The target was a response regulator receiver domain-containing protein from Spirosoma: MDKLATANTAKHRNTTILVVEDNADQWFIIRWALQQRFPEVDAIWMSDAHQTMHYLDACTQDMRELPRLILLDLYLPQREIGWSLLQFIKTHHLYRELPVIVLSQSADIEDIKESYFYRGNSYIVKPSGYEKWLECFTYFRHYWWDAVTLPKFTE

The starting design was a 69-residue minibinder: MTFEEMLEKIEEAAEEISEDTGLDVELFLYLNGDNIKLSAYDADSAEVLHEIEASISDLTNDEYFRRLR

Folding the sequences together gives this model.
Amino acid sequence: MDKLATANTAKHRNTTILVVEDNADQWFIIRWALQQRFPEVDAIWMSDAHQTMHYLDACTQDMRELPRLILLDLYLPQREIGWSLLQFIKTHHLYRELPVIVLSQSADIEDIKESYFYRGNSYIVKPSGYEKWLECFTYFRHYWWDAVTLPKFTE
Amino acid sequence: MTFEEMLEKIEEAAEEISEDTGLDVELFLYLNGDNIKLSAYDADSAEVLHEIEASISDLTNDEYFRRLR
Repeated sequence: MDKLATANTAKHRNTTILVVEDNADQWFIIRWALQQRFPEVDAIWMSDAHQTMHYLDACTQDMRELPRLILLDLYLPQREIGWSLLQFIKTHHLYRELPVIVLSQSADIEDIKESYFYRGNSYIVKPSGYEKWLECFTYFRHYWWDAVTLPKFTE
Repeated sequence: MTFEEMLEKIEEAAEEISEDTGLDVELFLYLNGDNIKLSAYDADSAEVLHEIEASISDLTNDEYFRRLR
């Protein structure tokens, strides 16, 4: 019918994502790959769990939008810290609906299973090489643009 | 099979399971190198209900694949 209306302007306004990663070299690779394959997002670096929790708290206290999603490295620098942060987000009454994508060097099956258990939304093993980083975020963008907007928030 | 076809299949499976069972079915993306896996799982129990796995190098092209050449 008419696409001129204000109908779809409320969707996808929030373009902020958090990248929780304690290694600056990894952050620069991730930022670069996002800039190449997902340029519409504004990626903000969080170098540890405490900074991440502080950012989320500031969003709610300043009445600003929460980030659209979080890319979370499990090793911050210990994997127990990464899991604690995931659990904190997913059990928090304000943050539990935030998508959290685990982006980790680990391919350990137990880490992947924990992701399901804590309602993590995706698990991506960090690739090697620039071409593989671009490929990874190509599929990441396609999945999050197409699949995740479907009926995952029924309650 | 394209990645879009893979997505359509897992989405269809998730909808059918949700309708048949009433469960809160969510999707999950796993990526490791050339291995890509889409799962439909019960959000409350973490049980994987249906899963589609592919090798990225075996996926036939959509627009994103052609740009990588």

The site combined an exposed strand edge with neighbouring helices. Binder Leu29 and Leu31, in the first strand, paired backbone to backbone with target Tyr123 and Val125. The binder's second strand and the following loop covered target Tyr116, while hydrophobic binder side chains gathered around target Tyr139, His142 and Tyr143. All structures and outcomes were computed rather than measured, with binding changes read from how a structure predictor scored each interface. Each mutant was made from the best design so far, the incumbent, and compared with it.

The first mutant, Y41F/I56L/L59D, ranked lower than the start. Binder Phe41 still lay against target Tyr116, but in the binder's loop Leu56 lost target Glu135 and Asp59 lost target Tyr139. Replacing a leucine beside an aromatic ring with a carboxylate plausibly hurt, although the substitutions were not tested separately.

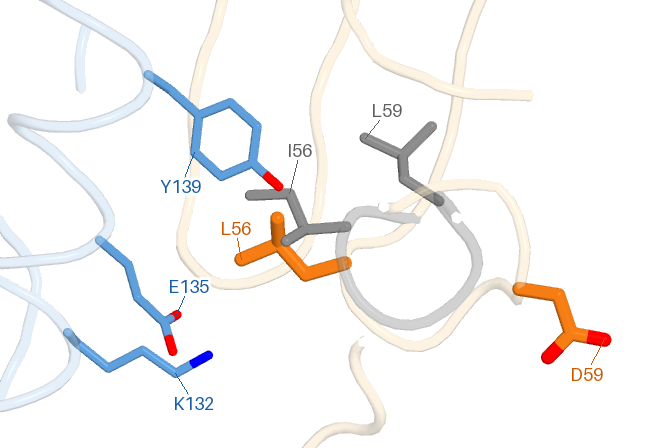
I56L and L59D are shown with target Lys132, Glu135 and Tyr139, with old side chains gray, new ones orange and target residues blue. Throughout, dashed lines are the polar contacts of just the one model drawn; a bond that most other predictions lack is treated as absent in the text.

L38K/A43G/I56V came out about level, so the incumbent stayed. In the binder's second strand, Lys38 traded packing on target Tyr143 for a hydrogen bond, while the backbone of binder Gly43 bonded to target Arg119. Binder Val56 kept only target Tyr139. The pose shifted and some packing was lost, so gains and losses may have cancelled.

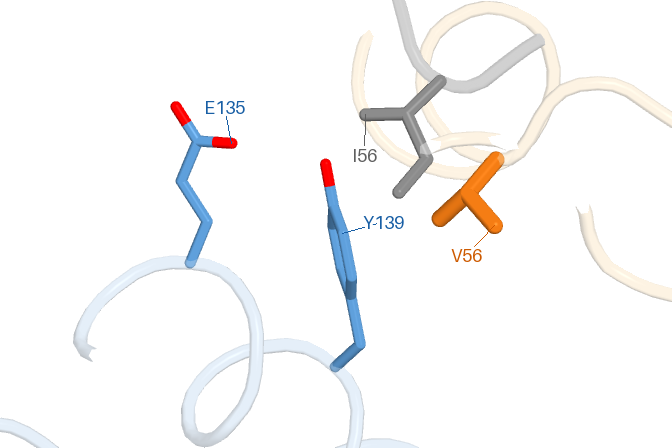
I56V is shown beside target Glu135 and Tyr139.

Y30D/L38V/A43I was predicted to diminish binding sharply. Binder Tyr30 had stretched across target Ile112, Tyr123 and Val125, a largely nonpolar patch that the short, charged aspartate hardly reached. Binder Val38 fell short of target Tyr143, Ile43 merely grazed target Arg119, and the pose shifted. Lost packing from both binder strands was a likely cause.

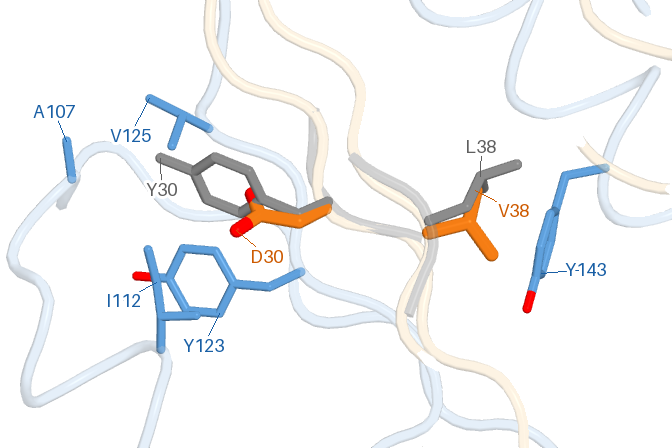
Y30D and L38V appear with target Ile112, Tyr123, Val125 and Tyr143.

N32Y/Y41E/D62V ranked far lower. In the incumbent, binder Asn32 rested on target Val125 and binder Tyr41 on target Tyr116, while loop residue Asp62 had no stable contact. The mutant could not be placed reliably, leaving no new contacts to explain the result.

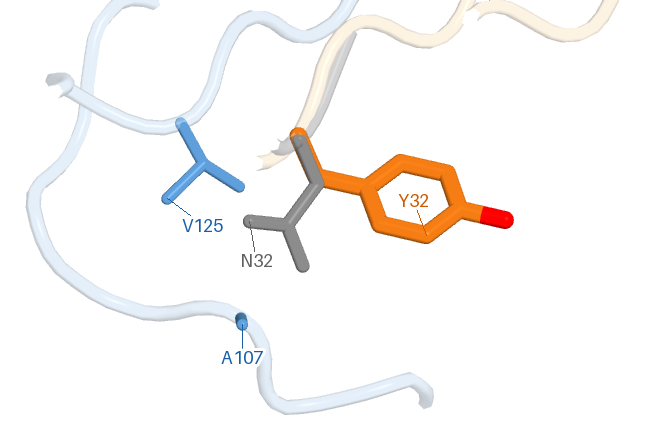
N32Y is drawn near target Ala107 and Val125.

E4L/L29F/F65W left predicted binding essentially unchanged and was not kept. Binder Phe29 preserved the strand pairing and spread over target Ser122, Ile124, Tyr139 and Tyr143. Trp65, in the binder's second helix, exchanged target Tyr139 for His142 and Asp146, and binder position 4 remained peripheral. Broader contact did not guarantee a better rank.

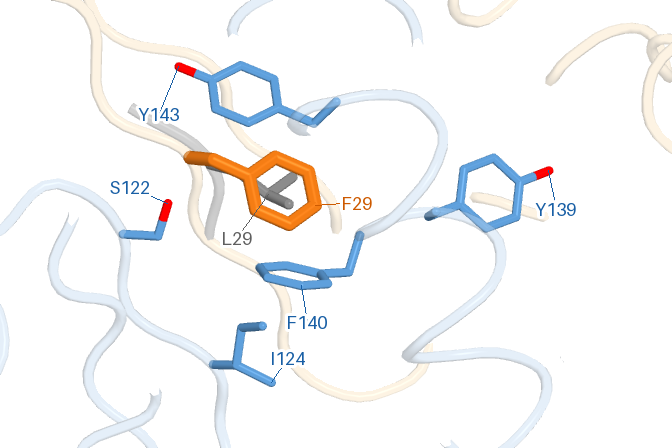
L29F appears among target Ser122, Ile124, Tyr139, Phe140 and Tyr143.

F3L/L27S/Y41V underperformed in silico. Phe3, in the binder's first helix, had touched target Tyr139, His142 and Tyr143, whereas leucine reached only His142. Binder Ser27 lost a backbone hydrogen bond to target Tyr143, and binder Val41 lost target Tyr116. The smaller side chains probably left the target's rings less well covered.

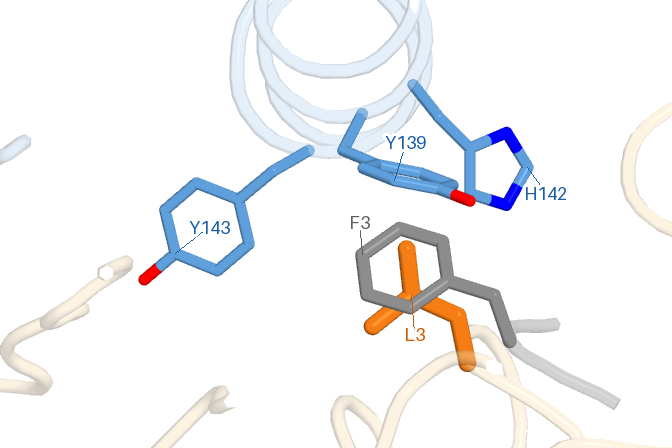
F3L is shown against target Tyr139, His142 and Tyr143.

L27I/I36T/F65L was inferior by the score. Binder Ile27 lacked the backbone bond to target Tyr143. Binder Thr36 and Leu65 both gave up target Tyr139, the latter settling on Thr138 instead. Thinner hydrophobic cover around these tyrosines may have contributed.

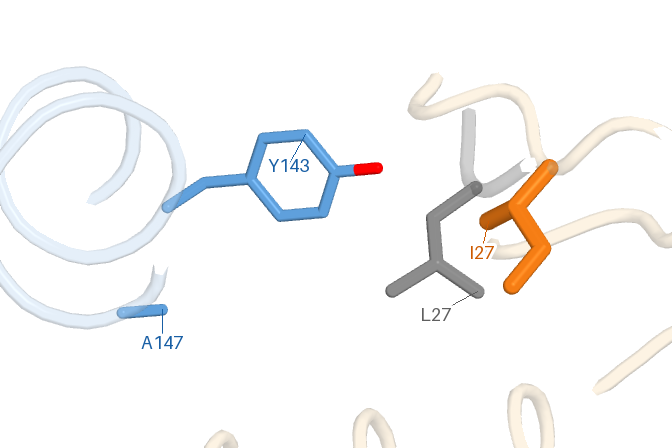
L27I is drawn with target Tyr143 and Ala147.

With L7F/L27N/Y41R, the design came out far behind in the prediction. Binder Leu7 and Leu27 had engaged target Tyr143, and binder Tyr41 had covered target Tyr116. Both sides of the site were thus altered together, but without a trustworthy pose the cause remained open.

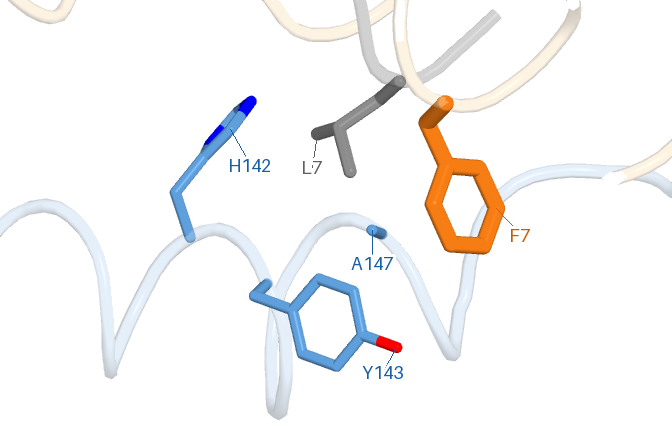
L7F appears beside target His142, Tyr143 and Ala147.

F28N/L31I/F65M roughly tied with the incumbent and was set aside. Binder Phe28 had lain across target Ser115, Tyr116 and Gly120 through Tyr123. Asparagine covered less but hydrogen-bonded to the Gly120 backbone, perhaps compensating. Binder Ile31 retained the strand pairing, and Met65 touched target Thr138 and Tyr139.

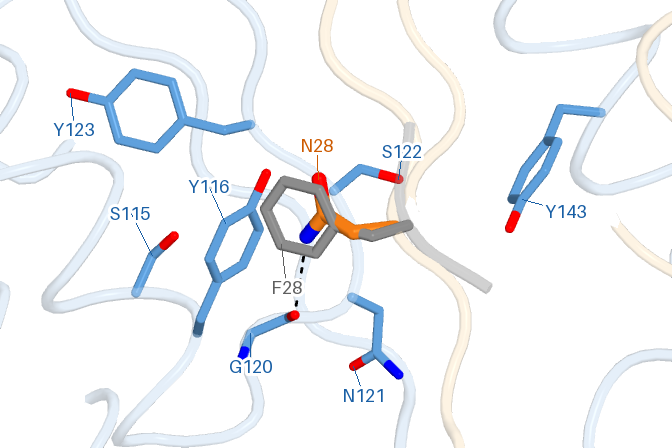
F28N is shown with target Ser115, Tyr116, Gly120 through Tyr123, and Tyr143.

F28K/I56T/D62L underperformed by a wide margin in silico, with no dependable pose. It removed the broad ring of binder Phe28 and made binder position 56, formerly against target Glu135 and Tyr139, more polar. Since Asn28 had been tolerated, ring loss alone seemed an insufficient explanation; a lysine near target Arg119 may have been unfavorable.

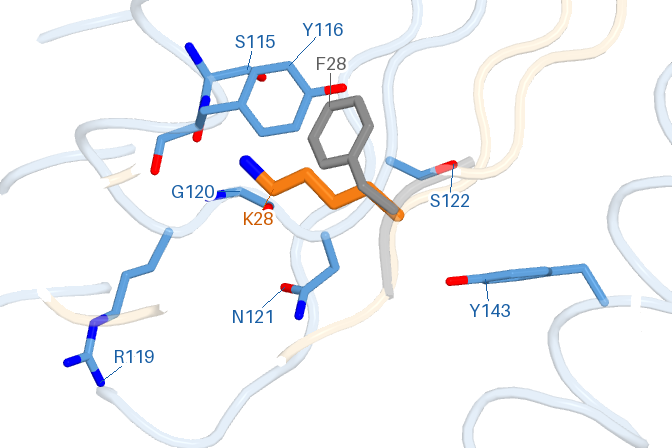
F28K, overlaid on the earlier design's pose, is shown near target Tyr116, Arg119, Gly120 and Ser122.

L27E/Y30R/A43F ranked much lower. It put charges into the binder's first strand where Leu27 had bonded through its backbone to target Tyr143 and Tyr30 had covered the patch around target Ile112. It also enlarged binder Ala43 near target Arg119. Charge may have suited the strand poorly, but the complex was too uncertain to tell.

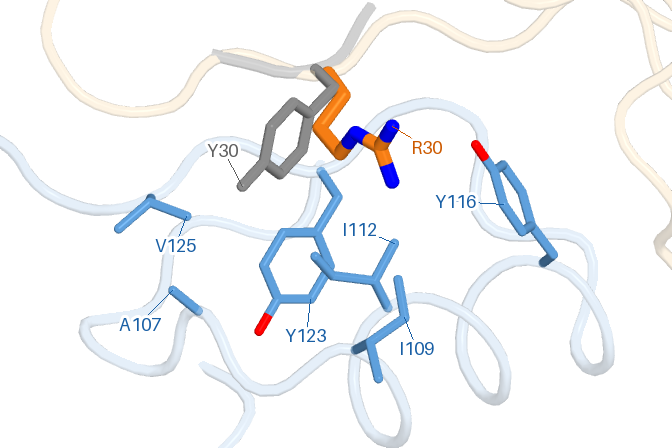
Y30R appears with target Ile112, Tyr116, Tyr123 and Val125.

L7I/E11Q/D24E outperformed the start in silico and became the incumbent. In the binder's first helix, Ile7 kept target Tyr143 and added Ala147, while Gln11 made only glancing contacts. Binder loop residue Glu24, one methylene longer than aspartate, formed a salt bridge with target Arg119, previously almost out of reach. Binder Leu29 also gained backbone pairing with target Asn121. Any of these could have helped.

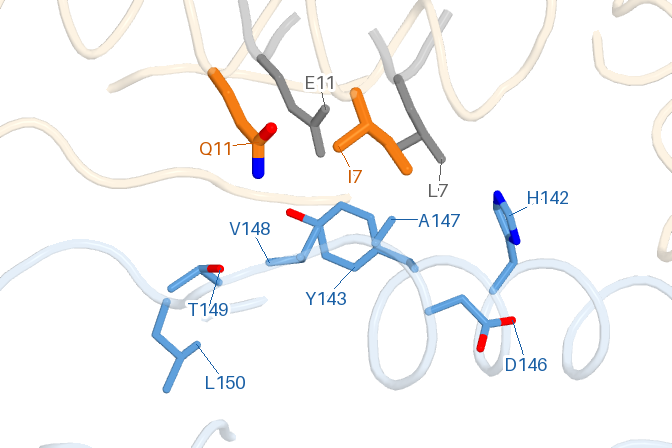
L7I and E11Q are drawn with target His142, Tyr143 and Asp146 through Leu150.

A14G/E15D/R66K made no appreciable difference to the prediction and was not carried forward. These binder helix positions had no persistent target contact before or after, consistent with the neutral result.

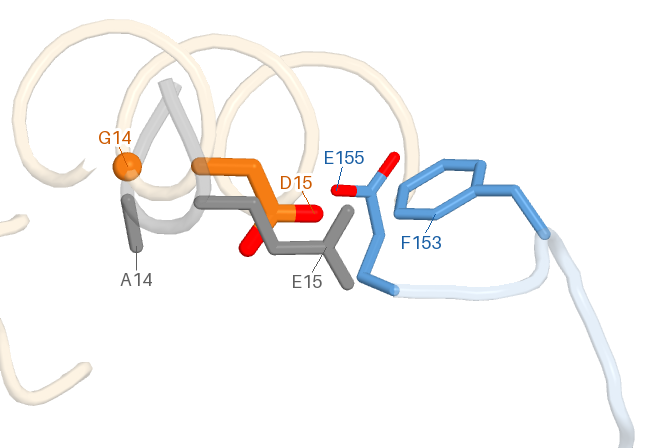
E15D and A14G are shown with target Phe153 and Glu155.

L27F/Y30Q/L68F was predicted to diminish binding. Binder Gln30 retained target Ile112 but lost Tyr123 and Val125, and the salt bridge from binder Glu24 disappeared. Binder Phe27 and Phe68 picked up target Leu150 and Arg37, respectively, apparently too little to offset the losses.

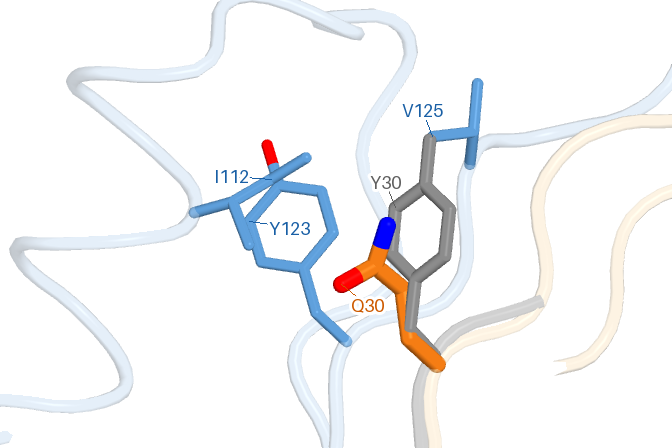
Y30Q is shown against target Ile112, Tyr123 and Val125.

E26M/F28H/G33D came out ahead in the prediction and took over as incumbent. Binder His28 kept much of phenylalanine's packing while hydrogen-bonding to target Ser115 and Tyr116, as a ring with polar nitrogens can. Binder Met26 lay against target Arg119, where glutamate had contacted Pro151. In the binder's loop, Gly33 had only brushed target Glu135; Asp33 bonded to the side chain and backbone of target Ser128 and engaged Lys132. The added hydrogen bonds offered a plausible explanation, though no substitution was isolated.

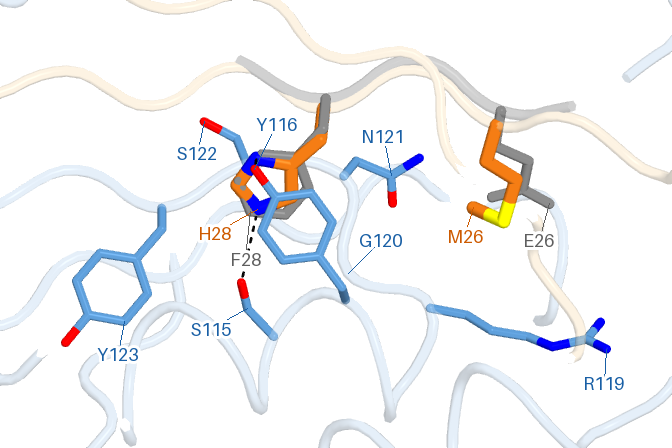
F28H and E26M appear with target Ser115, Tyr116 and Arg119 through Tyr123.

H28N/D44Q/Y64D ranked below the new incumbent. Binder Asn28 exchanged the bonds to target Ser115 and Tyr116 for one to the Gly120 backbone. Neutral Gln44 in the binder's loop lost a salt bridge to target Arg119, and Asp64 in its second helix lost tyrosine's contacts with target Arg141, His142 and Asp146. The cost may have been shared.

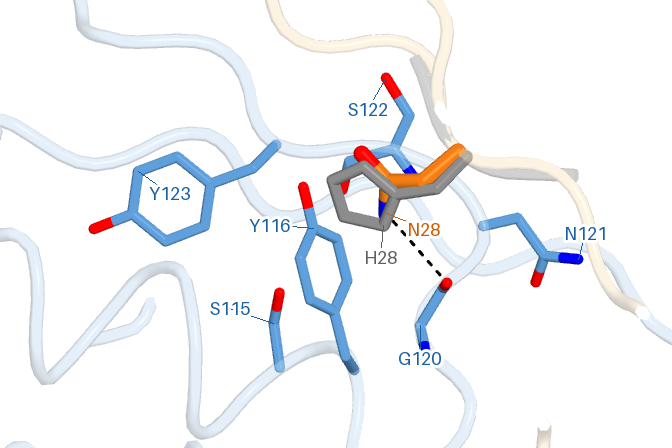
H28N is drawn among target Ser115, Tyr116 and Gly120 through Tyr123.

I7N/V48W/I56N proved inferior by the score. Binder Asn7 kept target Tyr143 but lost Ala147, and binder Asn56 left target Tyr139 for a hydrogen bond to Glu135. The bulkier Trp48 in the binder's loop still contacted only target Tyr116. New polar contacts, including a salt bridge from binder Glu15 to target Lys152, apparently did not replace the hydrophobic packing.

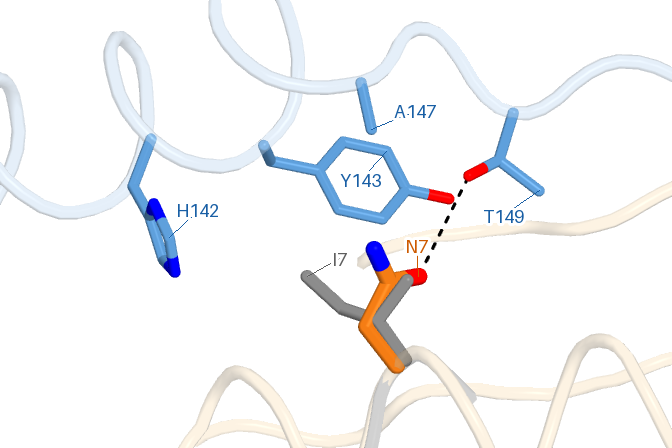
I7N appears near target His142, Tyr143, Ala147 and Thr149.

I7L/N32V/K37N fell far behind in the prediction. Restoring binder Leu7 lost target Ala147, while binder position 37 stayed marginal. Binder Val32 still touched target Val125, but its neighbour Tyr30 no longer did, and binder Asp33 lost its bonds to target Ser128. This suggested a disturbance at the end of the strand, visible mainly in residues that had not been substituted.

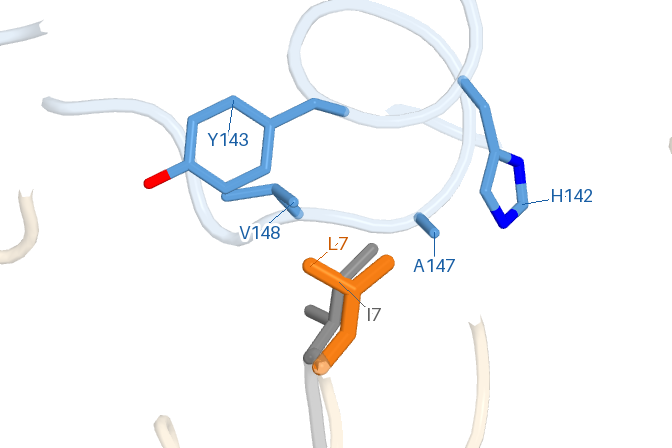
I7L is shown with target His142, Tyr143, Ala147 and Val148.

V25L/M26R/N32S was predicted to diminish binding greatly. Binder Arg26 placed a positive charge beside target Arg119, where methionine had packed, and the salt bridge from binder Glu24 vanished. Repulsion was a reasonable inference. Binder Leu25 remained out of contact and Ser32 kept target Val125, but a cost from replacing Asn32 could not be excluded.

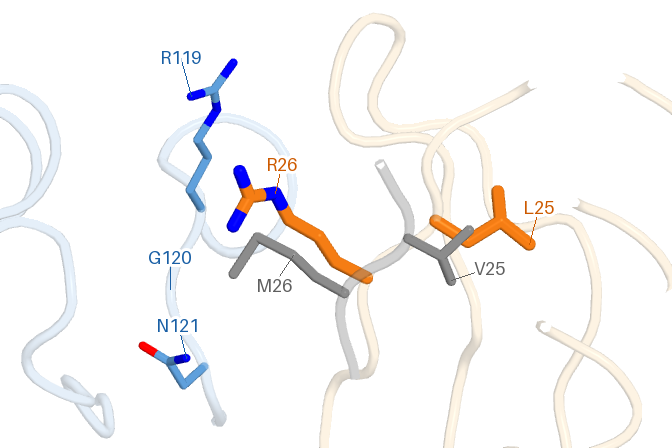
M26R and V25L are drawn with target Arg119, Gly120 and Asn121.

The best design overall combined L7I/E11Q/D24E with E26M/F28H/G33D, had a confidently predicted interface and ranked far higher than the start: MTFEEMIEKIQEAAEEISEDTGLEVMLHLYLNDDNIKLSAYDADSAEVLHEIEASISDLTNDEYFRRLR

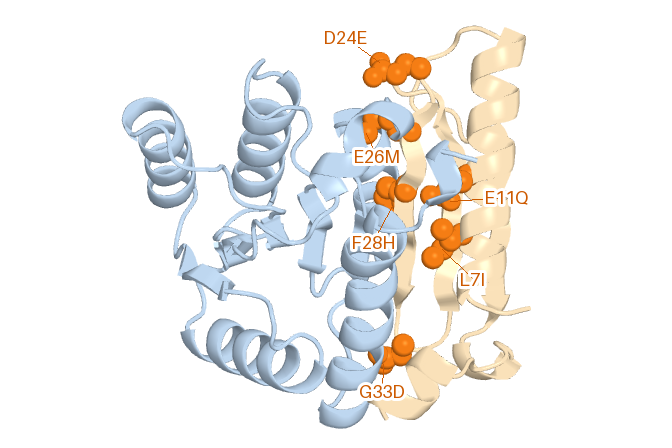
The final complex is shown with the target pale blue, the binder pale orange and side chains that differ from the start as orange spheres.

The predictions favored a binder strand paired through positions 29 and 31 with target Asn121, Tyr123 and Val125, and tolerated other hydrophobic side chains at those binder positions. Along that strand, the preferred design had a polar ring at 28 for target Ser115 and Tyr116, tyrosine at 30 for the Ile112 patch, and asparagine at 32, followed by aspartate at 33 for target Ser128. Around target Arg119, it carried acids at binder positions 24 and 44 and uncharged methionine at 26. Hydrophobic or aromatic residues at binder positions 3, 7, 36, 56, 59, 64 and 65 covered the target helix bearing Tyr139 and Tyr143, while binder Tyr41 covered target Tyr116.

The predictions disfavored mutants that replaced binder Tyr30, Asn32 or Tyr41, put positive charge at 26 or 28, or placed small polar side chains at 7, 36, 56, 59 or 64. Because substitutions always came in groups, these were patterns and not isolated effects. Together they pointed toward intact strand pairing, well-covered target tyrosines, and polar groups placed where the target offered a partner.